# Mutating a minibinder against YtkD

The binder covers a largely acidic surface of YtkD, a nucleoside triphosphatase from Bacillaceae, where a helix and neighbouring loops set glutamates and an aspartate around a hydrophobic patch. The binder has 65 residues and meets this surface with two helices.

Target sequence: MEQFIDENGKQVEMSFDKGRFQQESYHLLVICRHEGKWLLTRHKKRGLEFPGGKREPGETLEEAAIRETFEETGGVIMDPVFIGEYKVHDHTPFVKTIFFAETEELIQKEDYLETDGSVLWSGDFSEVHDDPSFSFIMKDLVVELAMNRLTHLGLMT

Starting binder: LEPEYAELRRLIREFKATREKIREAGDSPEAAGLRRELARLKAQIAQQIEIILEMLEEMSQRANQ

Co-folded model of the target and the binder:
Amino acid sequence: MEQFIDENGKQVEMSFDKGRFQQESYHLLVICRHEGKWLLTRHKKRGLEFPGGKREPGETLEEAAIRETFEETGGVIMDPVFIGEYKVHDHTPFVKTIFFAETEELIQKEDYLETDGSVLWSGDFSEVHDDPSFSFIMKDLVVELAMNRLTHLGLMT
Amino acid sequence: LEPEYAELRRLIREFKATREKIREAGDSPEAAGLRRELARLKAQIAQQIEIILEMLEEMSQRANQ
């Protein structure tokens, strides 16, 4: 269990075990990789970030991960792997799930709606914090902790 | 939307089974036919996700009326 204060001053608890929080997760983030590079989307307002979003009614978190990744990047994933959950202690606390996935295909789409499409990035994550092109989501400690977890699981390149 | 997600789940299961057969076949001639099937399944999965997205968008437009 990791605990810290985020950039908005909210307490965050992060667990690498599923179901540790007494609250169901309806939000997800997909740390996504395509052919050895990180698959990001360029959000029109926030900047470069991993794909993610919210469950639709009747959807599992894994199905939401598959849909959101395709919707925002054109990436087709089949095996999202649970990495962790985190709880943000806001006025209305919420739980978000982090997945890791490799693409099986990357398809060029005509419309990405809220984003300007996919970006393949092979840079060093130590560079992200000082780069204004990256969204605040990418600068959150939860992403750093998730990347460290991937290394421990043997899922890094 | 449940039938559409059920079809997506079915296609993904077939994809994973075909991928496993490819791993077992290695460099043998059988792998070429399996790789063609895998490519077809990838296209079907992408198409199925687009169907789901179109239905979700249509449902959102109705809710806004």
């Amino acid at each position: 269990m990791e605990q810290f204060i985020d950039e908005n001053g909210k307490q965050v608890e992060m667990s690498f075990d599923k179901g540790r929080f007494q609250q169901e997760s309806y939000h997800l983030l997909v740390i996504c990789r395509h052919e050895g590079k990180w698959l990001l989307t360029r959000h029109k307002k926030r900047g470069l970030e991993f794909p993610g979003g919210k469950r639709e009614p009747g959807e599992t978190l894994e199905e939401a991960a598959i849909r959101e990744t395709f919707e925002e990047t054109g990436g087709v994933i089949m095996d999202p792997v649970f990495i962790g959950e985190y709880k943000v202690h806001d006025h209305t606390p919420f739980v978000k799930t982090i997945f890791f996935a490799e693409t099986e295909e990357l398809i060029q789409k005509e419309d990405y709606l809220e984003t300007d499409g996919s970006v393949l990035w092979s840079g060093d994550f130590s560079e992200v914090h000082d780069d204004p092109s990256f969204s605040f989501i990418m600068k959150d400690l939860v992403v750093e902790l998730a990347m460290n977890r991937l290394t421990h699981l043997g899922l890094m390149t | 939307l449940e039938p559409e997600y059920a079809e997506l789940r079915r296609l993904i299961r077939e994809f994973k089974a075909t991928r496993e057969k490819i791993r077992e076949a290695g460099d043998s001639p059988e792998a070429a036919g399996l790789r063609r099937e895998l490519a077809r399944l990838k296209a079907q999965i992408a198409q199925q996700i687009e169907i789901i997205l179109e239905m979700l968008e249509e449902m959102s437009q109705r809710a806004n009326q």

All structures and binding changes here are computed, and none has been checked by experiment. Each design mutates the incumbent, the best binder so far, and is compared with it.

## Design 1: Leu53Phe

Q: Binder Leu53, in the second helix, packs against target Arg67, Phe70 and Glu71. How does phenylalanine compare?

A: It is predicted to bind worse. The ring touches target Glu71 and Leu113 but leaves Arg67 and Phe70, perhaps because it cannot fit where leucine sits.

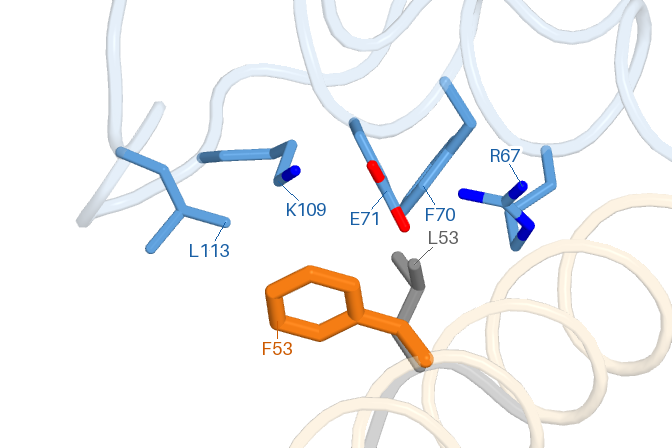
Leu53Phe near target Arg67, Phe70, Glu71 and Leu113, with the old side chain gray, the new one orange and target residues blue. The close-ups each come from a single predicted structure, whose polar contacts are dashed; the text follows the consensus of the predictions, so the two can differ.

## Design 2: Ile49Leu

Q: Binder Ile49, in the second helix, rests on target Ile66 and Phe70. What does its isomer do?

A: Computed binding goes up, and this becomes the incumbent. Leu49 keeps only Phe70, but the binder shifts, bringing its Ile12 onto target Val76 and Arg13 onto Met78 while other contacts lapse. The altered branching may let the helices settle better.

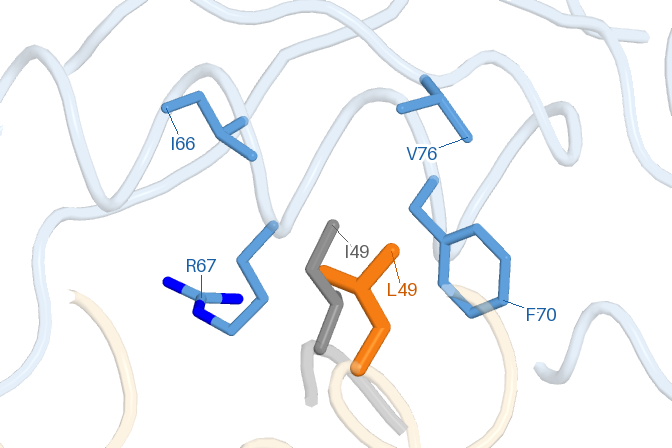
Ile49Leu beside target Ile66 and Phe70.

## Design 3: Tyr5Phe

Q: Binder Tyr5, in the first helix, packs on target Glu59 and Glu63, hydrogen-bonding to Glu59 and the Glu63 backbone. What follows removal of its hydroxyl?

A: Computed binding goes down. Phe5 lies against target Glu63 and Ile66 without those hydrogen bonds, the likely cost.

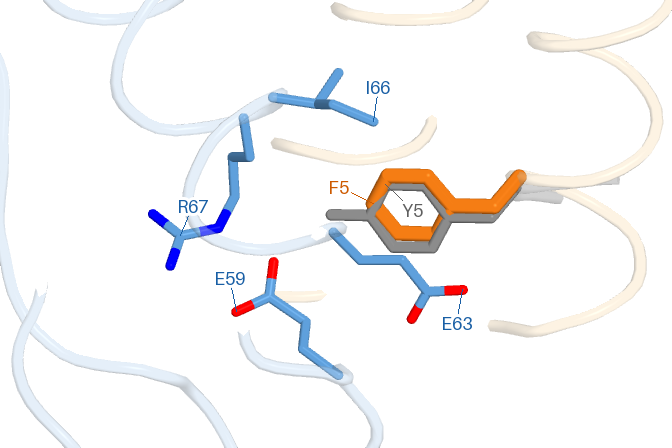
Tyr5Phe near target Glu59, Glu63 and Ile66.

## Design 4: Glu37Arg

Q: Binder Glu37, in the second helix, has no lasting target contact. What does reversing its charge do?

A: Predicted binding is about the same, so the incumbent stays. Arg37 also makes no stable contact, and a shift in pose trades some contacts for others.

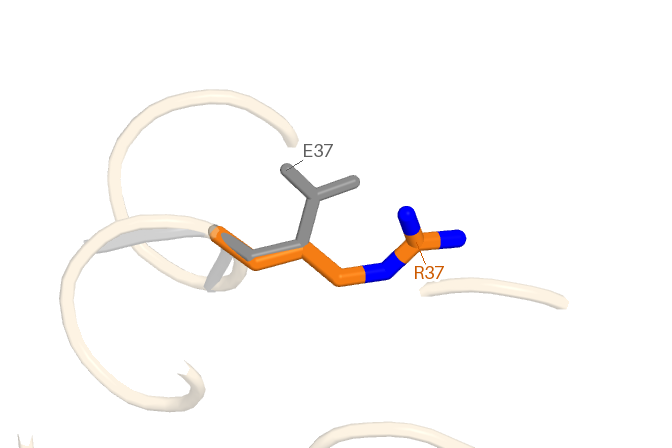
Glu37Arg, with the old binder overlaid on the new pose and no target residue near enough to draw.

## Design 5: Ile12Thr

Q: Binder Ile12, in the first helix, touches target Val76 and Met78. How does the smaller, polar threonine fare?

A: The design is predicted to bind worse. Thr12 retains only Met78, and the binder moves. Lost hydrophobic packing may matter in this background.

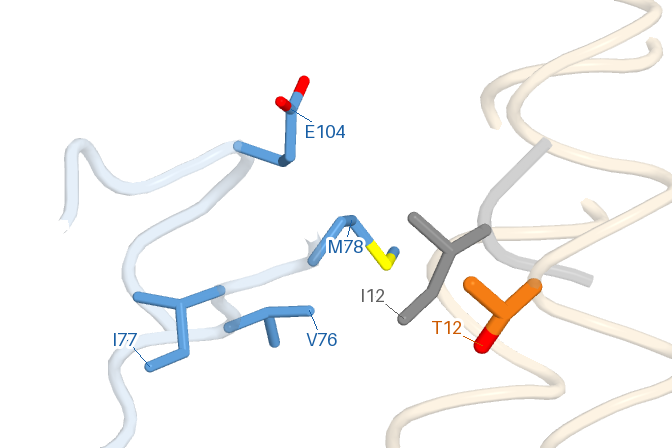
Ile12Thr beside target Val76 and Met78.

## Design 6: Ile45Thr

Q: Binder Ile45, in the second helix, sits against target Val76. What does threonine do here?

A: Computed binding goes up, giving a new incumbent. Thr45 meets target Met78, and the pose shifts, returning binder Phe15 to target Met78 and Glu104. A smaller side chain may allow this seating, though similar contacts appear in designs 4 and 5 without benefit.

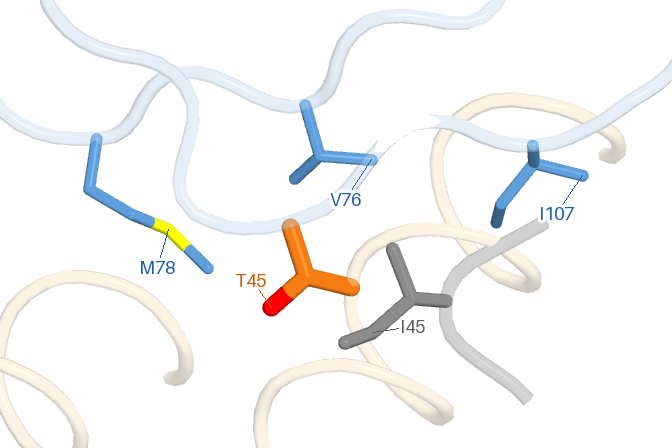
Ile45Thr near target Val76 and Met78.

## Design 7: Ile12Thr and Leu53Glu

Q: Binder Ile12 now only grazes target Ile66 and Met78, while Leu53 packs on target Arg67, Phe70 and Glu71. What if both become polar?

A: The pair is predicted to bind better and is carried forward. Thr12 packs on target Met78, and Glu53 forms a salt bridge with target Lys109 despite lying near the like-charged Glu71. Binder Leu8 gains target Ile66, and Thr45 gains Val76. The bridge may help, and Ile12 has less packing to lose than before, but neither mutation is tested alone in this background.

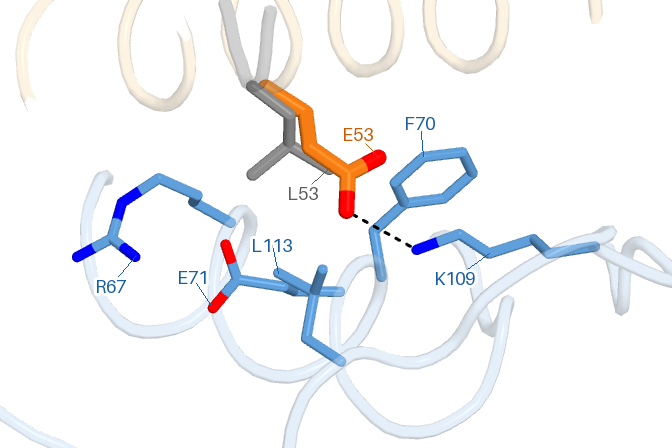
Leu53Glu near target Phe70, Glu71 and Lys109.

## Design 8: Tyr5Phe

Q: In the present incumbent, binder Tyr5 hydrogen-bonds to target Glu59 and packs on Glu59 and Glu63. How does phenylalanine fare now?

A: Computed binding falls. The ring lies against target Glu56, Gly58 and Glu59 with no hydrogen bond, again suggesting that the hydroxyl matters.

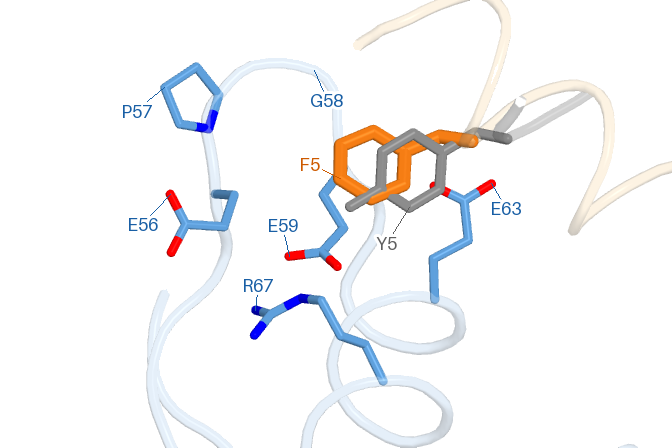
Tyr5Phe among target Glu56, Gly58, Glu59 and Glu63.

## Design 9: Phe15Arg and Lys42His

Q: Binder Phe15 (first helix) and Lys42 (second helix) both touch target Met78 and Glu104. Lys42 also contacts Glu105 and forms a salt bridge with Glu104. What do arginine and histidine change?

A: This design is predicted to bind far worse. Arg15 bridges to target Glu104, while His42 touches Glu104 and Glu105 without a bridge. Both leave Met78, a plausible cost, but their effects cannot be separated.

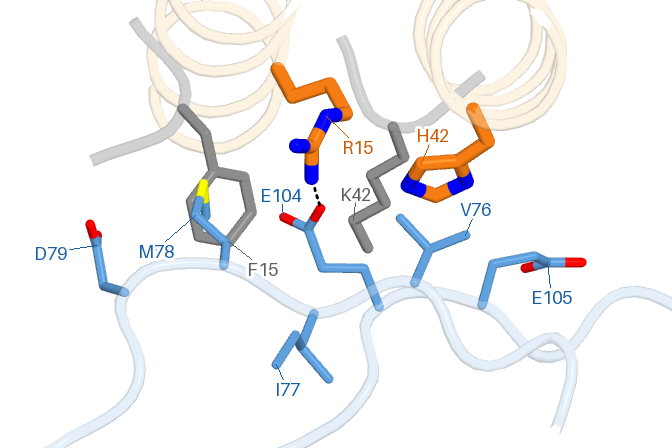
Phe15Arg and Lys42His around target Met78, Glu104 and Glu105.

## Design 10: Lys42Phe

Q: Binder Lys42 pairs with target Glu104 and lies along Met78 and Glu105. What happens with an aromatic ring there?

A: Computed binding drops sharply. Phe42 touches target Val76, Glu104, Glu105 and Ile107, but loses Met78 and the salt bridge. This acidic loop seems to prefer a flexible, positive partner.

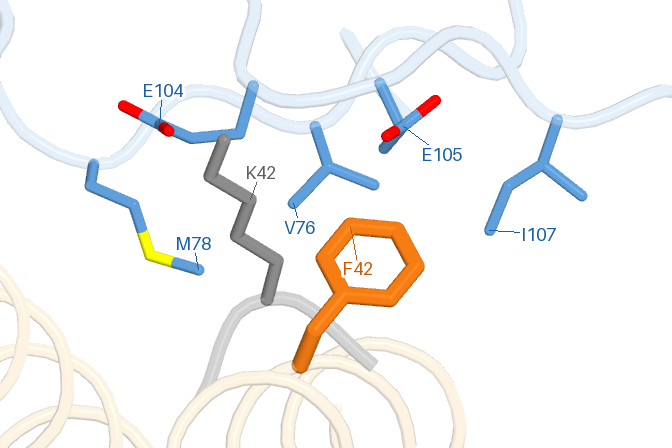
Lys42Phe near target Val76, Glu104, Glu105 and Ile107.

## Design 11: Arg9Glu

Q: Binder Arg9, in the first helix, packs against target Glu63 in a salt bridge. What does glutamate do?

A: Predicted binding is much worse, and no reliable pose emerges. Replacing attraction with repulsion is the likely cause.

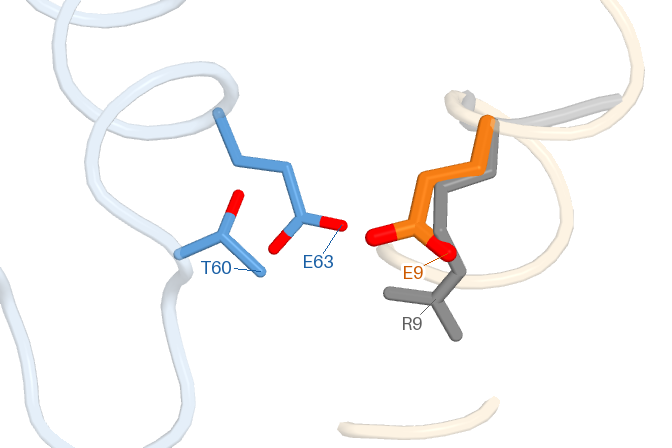
Arg9Glu overlaid on the earlier pose, near target Thr60 and Glu63.

## Design 12: Phe15Tyr and Lys42Phe

Q: Binder Phe15 and Lys42 share target Met78 and Glu104. How do tyrosine and phenylalanine fare together?

A: Computed binding goes down steeply. Tyr15 keeps target Met78, and Phe42 touches Val76, Met78 and Glu105, so neither reaches Glu104. Lys42Phe alone already causes a large predicted loss, leaving tyrosine's effect uncertain.

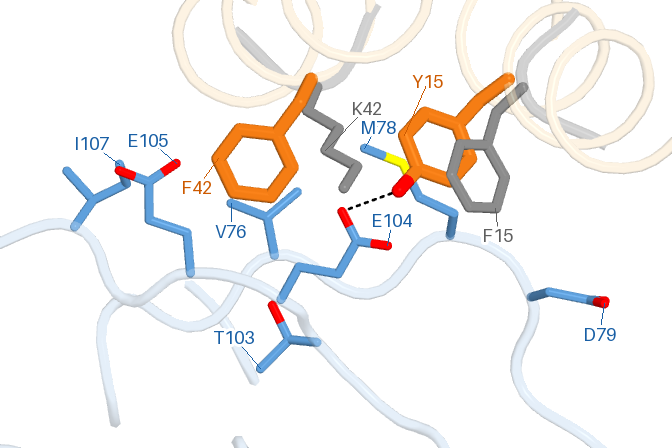
Phe15Tyr and Lys42Phe around target Val76, Met78, Glu104 and Glu105.

## Design 13: Lys16Arg

Q: Binder Lys16, in the first helix, packs against target Asp79 in a salt bridge. How does another positive residue compare?

A: Arginine is predicted to bind far worse. It keeps target Asp79, adding a bridge to Glu62 and a hydrogen bond to the Met78 backbone. Binder Leu8 and Thr45 lose target Ile66 and Val76, respectively, but the contacts do not readily explain so large a drop.

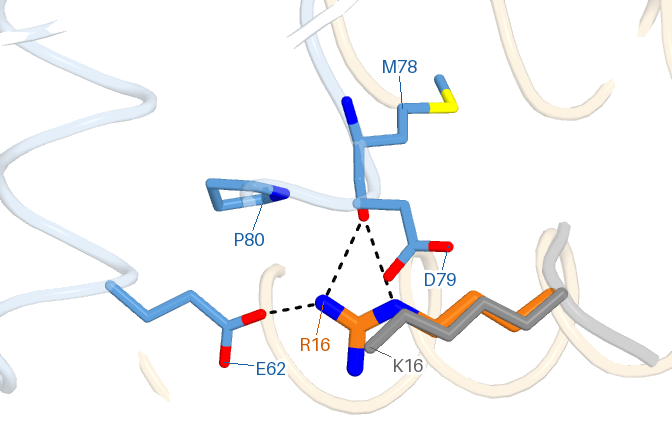
Lys16Arg near target Glu62, Met78 and Asp79.

## Design 14: Tyr5Phe and Lys42Phe

Q: Binder Tyr5 hydrogen-bonds to target Glu59, and Lys42 bridges to target Glu104. What if both become phenylalanine?

A: Computed binding falls a long way, and the binder cannot be placed with confidence. Each mutation is unfavorable alone, and together they probably remove polar anchors from separate parts of the site.

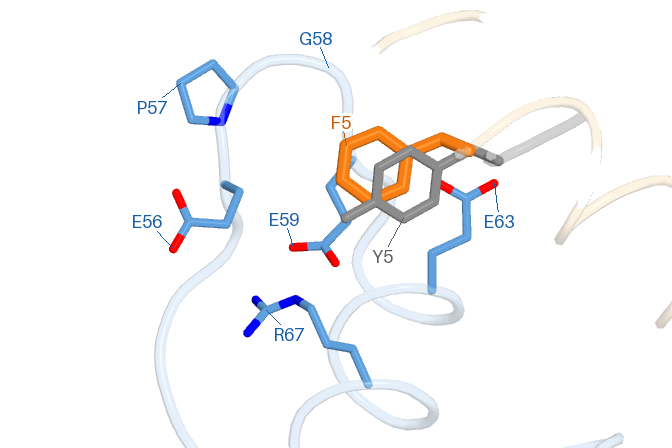
Tyr5Phe near target Glu56, Glu59 and Glu63.

## Design 15: Leu49Phe

Q: Binder Leu49 now rests on target Ile66 and Phe70. What does a larger hydrophobic side chain do?

A: It is predicted to bind much worse. Phe49 keeps both and adds target Arg67, but the binder shifts, its Leu8 leaving target Ile66 and Phe15 leaving Met78. The ring may be too bulky for the incumbent's seating.

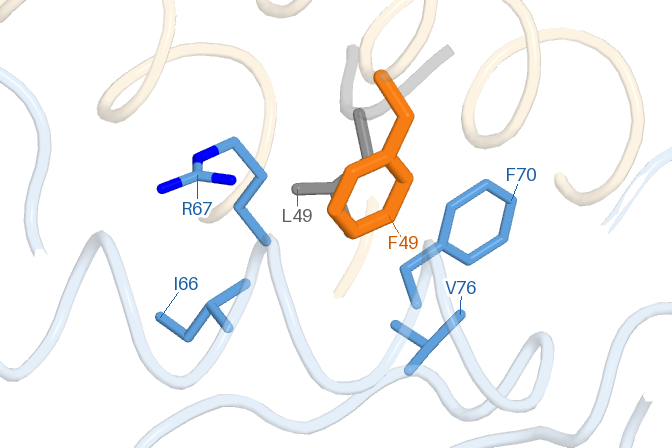
Leu49Phe against target Ile66, Arg67 and Phe70.

## Design 16: Leu41Glu

Q: Binder Leu41, in the second helix, only brushes target Met78. What follows from making it acidic?

A: Computed binding goes down sharply. Glu41 makes the same marginal contact, so the contacts offer no explanation. It might disturb the binder's own packing or add unwelcome charge near an acidic surface.

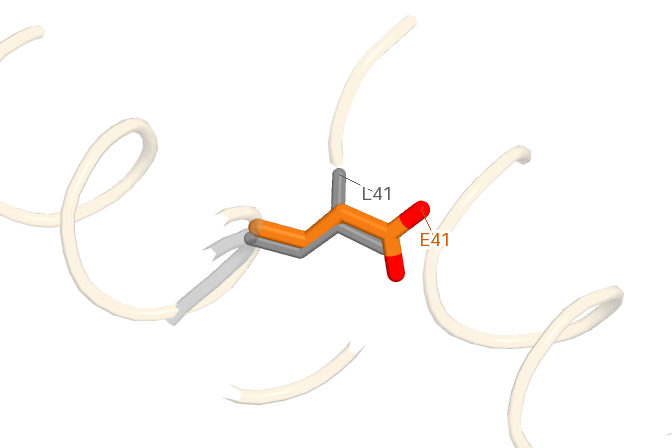
Leu41Glu, with no target residue near enough to draw.

## Design 17: Arg19Glu

Q: Binder Arg19, in the first helix, lies against target Asp79 in a salt bridge. What does charge reversal do here?

A: The design is predicted to bind far worse. The bridge disappears, Glu19 sits near target Glu104, and binder Thr12 loses target Met78. Repulsion probably compounds the lost attraction.

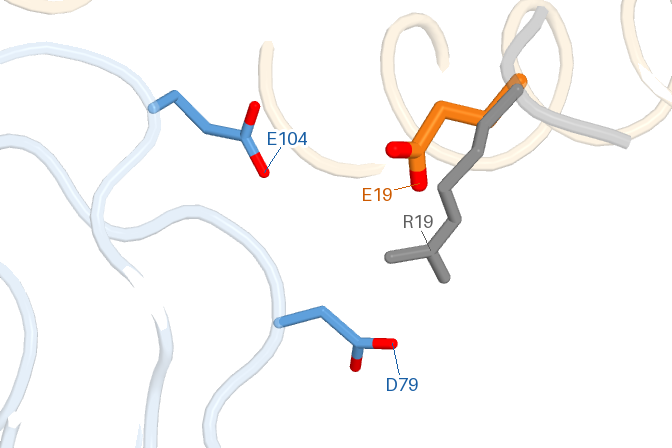
Arg19Glu near target Asp79 and Glu104.

## The resulting binder

Design 7 is the best overall, carrying Ile12Thr, Ile45Thr, Ile49Leu and Leu53Glu. It is predicted to bind far better than the starting binder, with a confidently modelled interface.

Final binder: LEPEYAELRRLTREFKATREKIREAGDSPEAAGLRRELARLKAQTAQQLEIIEEMLEEMSQRANQ

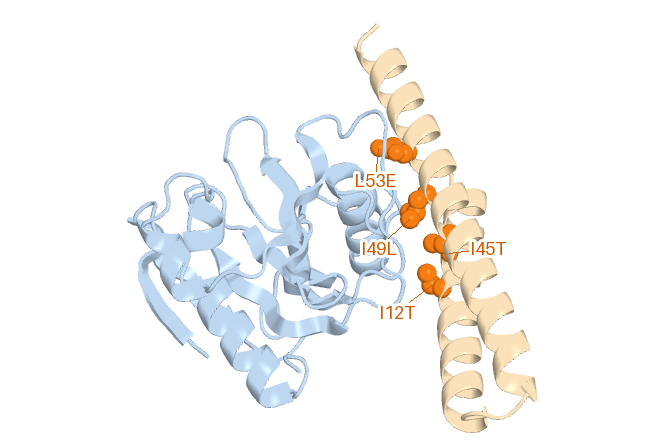
The final complex, with the target pale blue, the binder pale orange and side chains that differ from the start as orange spheres.

## What this target wants

The predictions favor positive side chains facing the target's acids: binder Arg9 at Glu63, Lys16 and Arg19 at Asp79, and Lys42 at Glu104. They also favor tyrosine at binder position 5, whose hydroxyl reaches target Glu59.

On the hydrophobic patch, they favor moderate size: binder Leu49 on target Ile66 and Phe70, and Thr45 on Val76 and Met78. Binder Phe15 also covers target Met78, though it is never mutated alone. Thr12 and Glu53, the latter facing target Lys109, are supported only as a pair.

The predictions argue against glutamate at binder positions 9, 19 and 41, phenylalanine at 5, 42, 49 and 53, and arginine at 16. Added contacts alone do not ensure better computed binding, since a side chain that gains them can cost contacts elsewhere.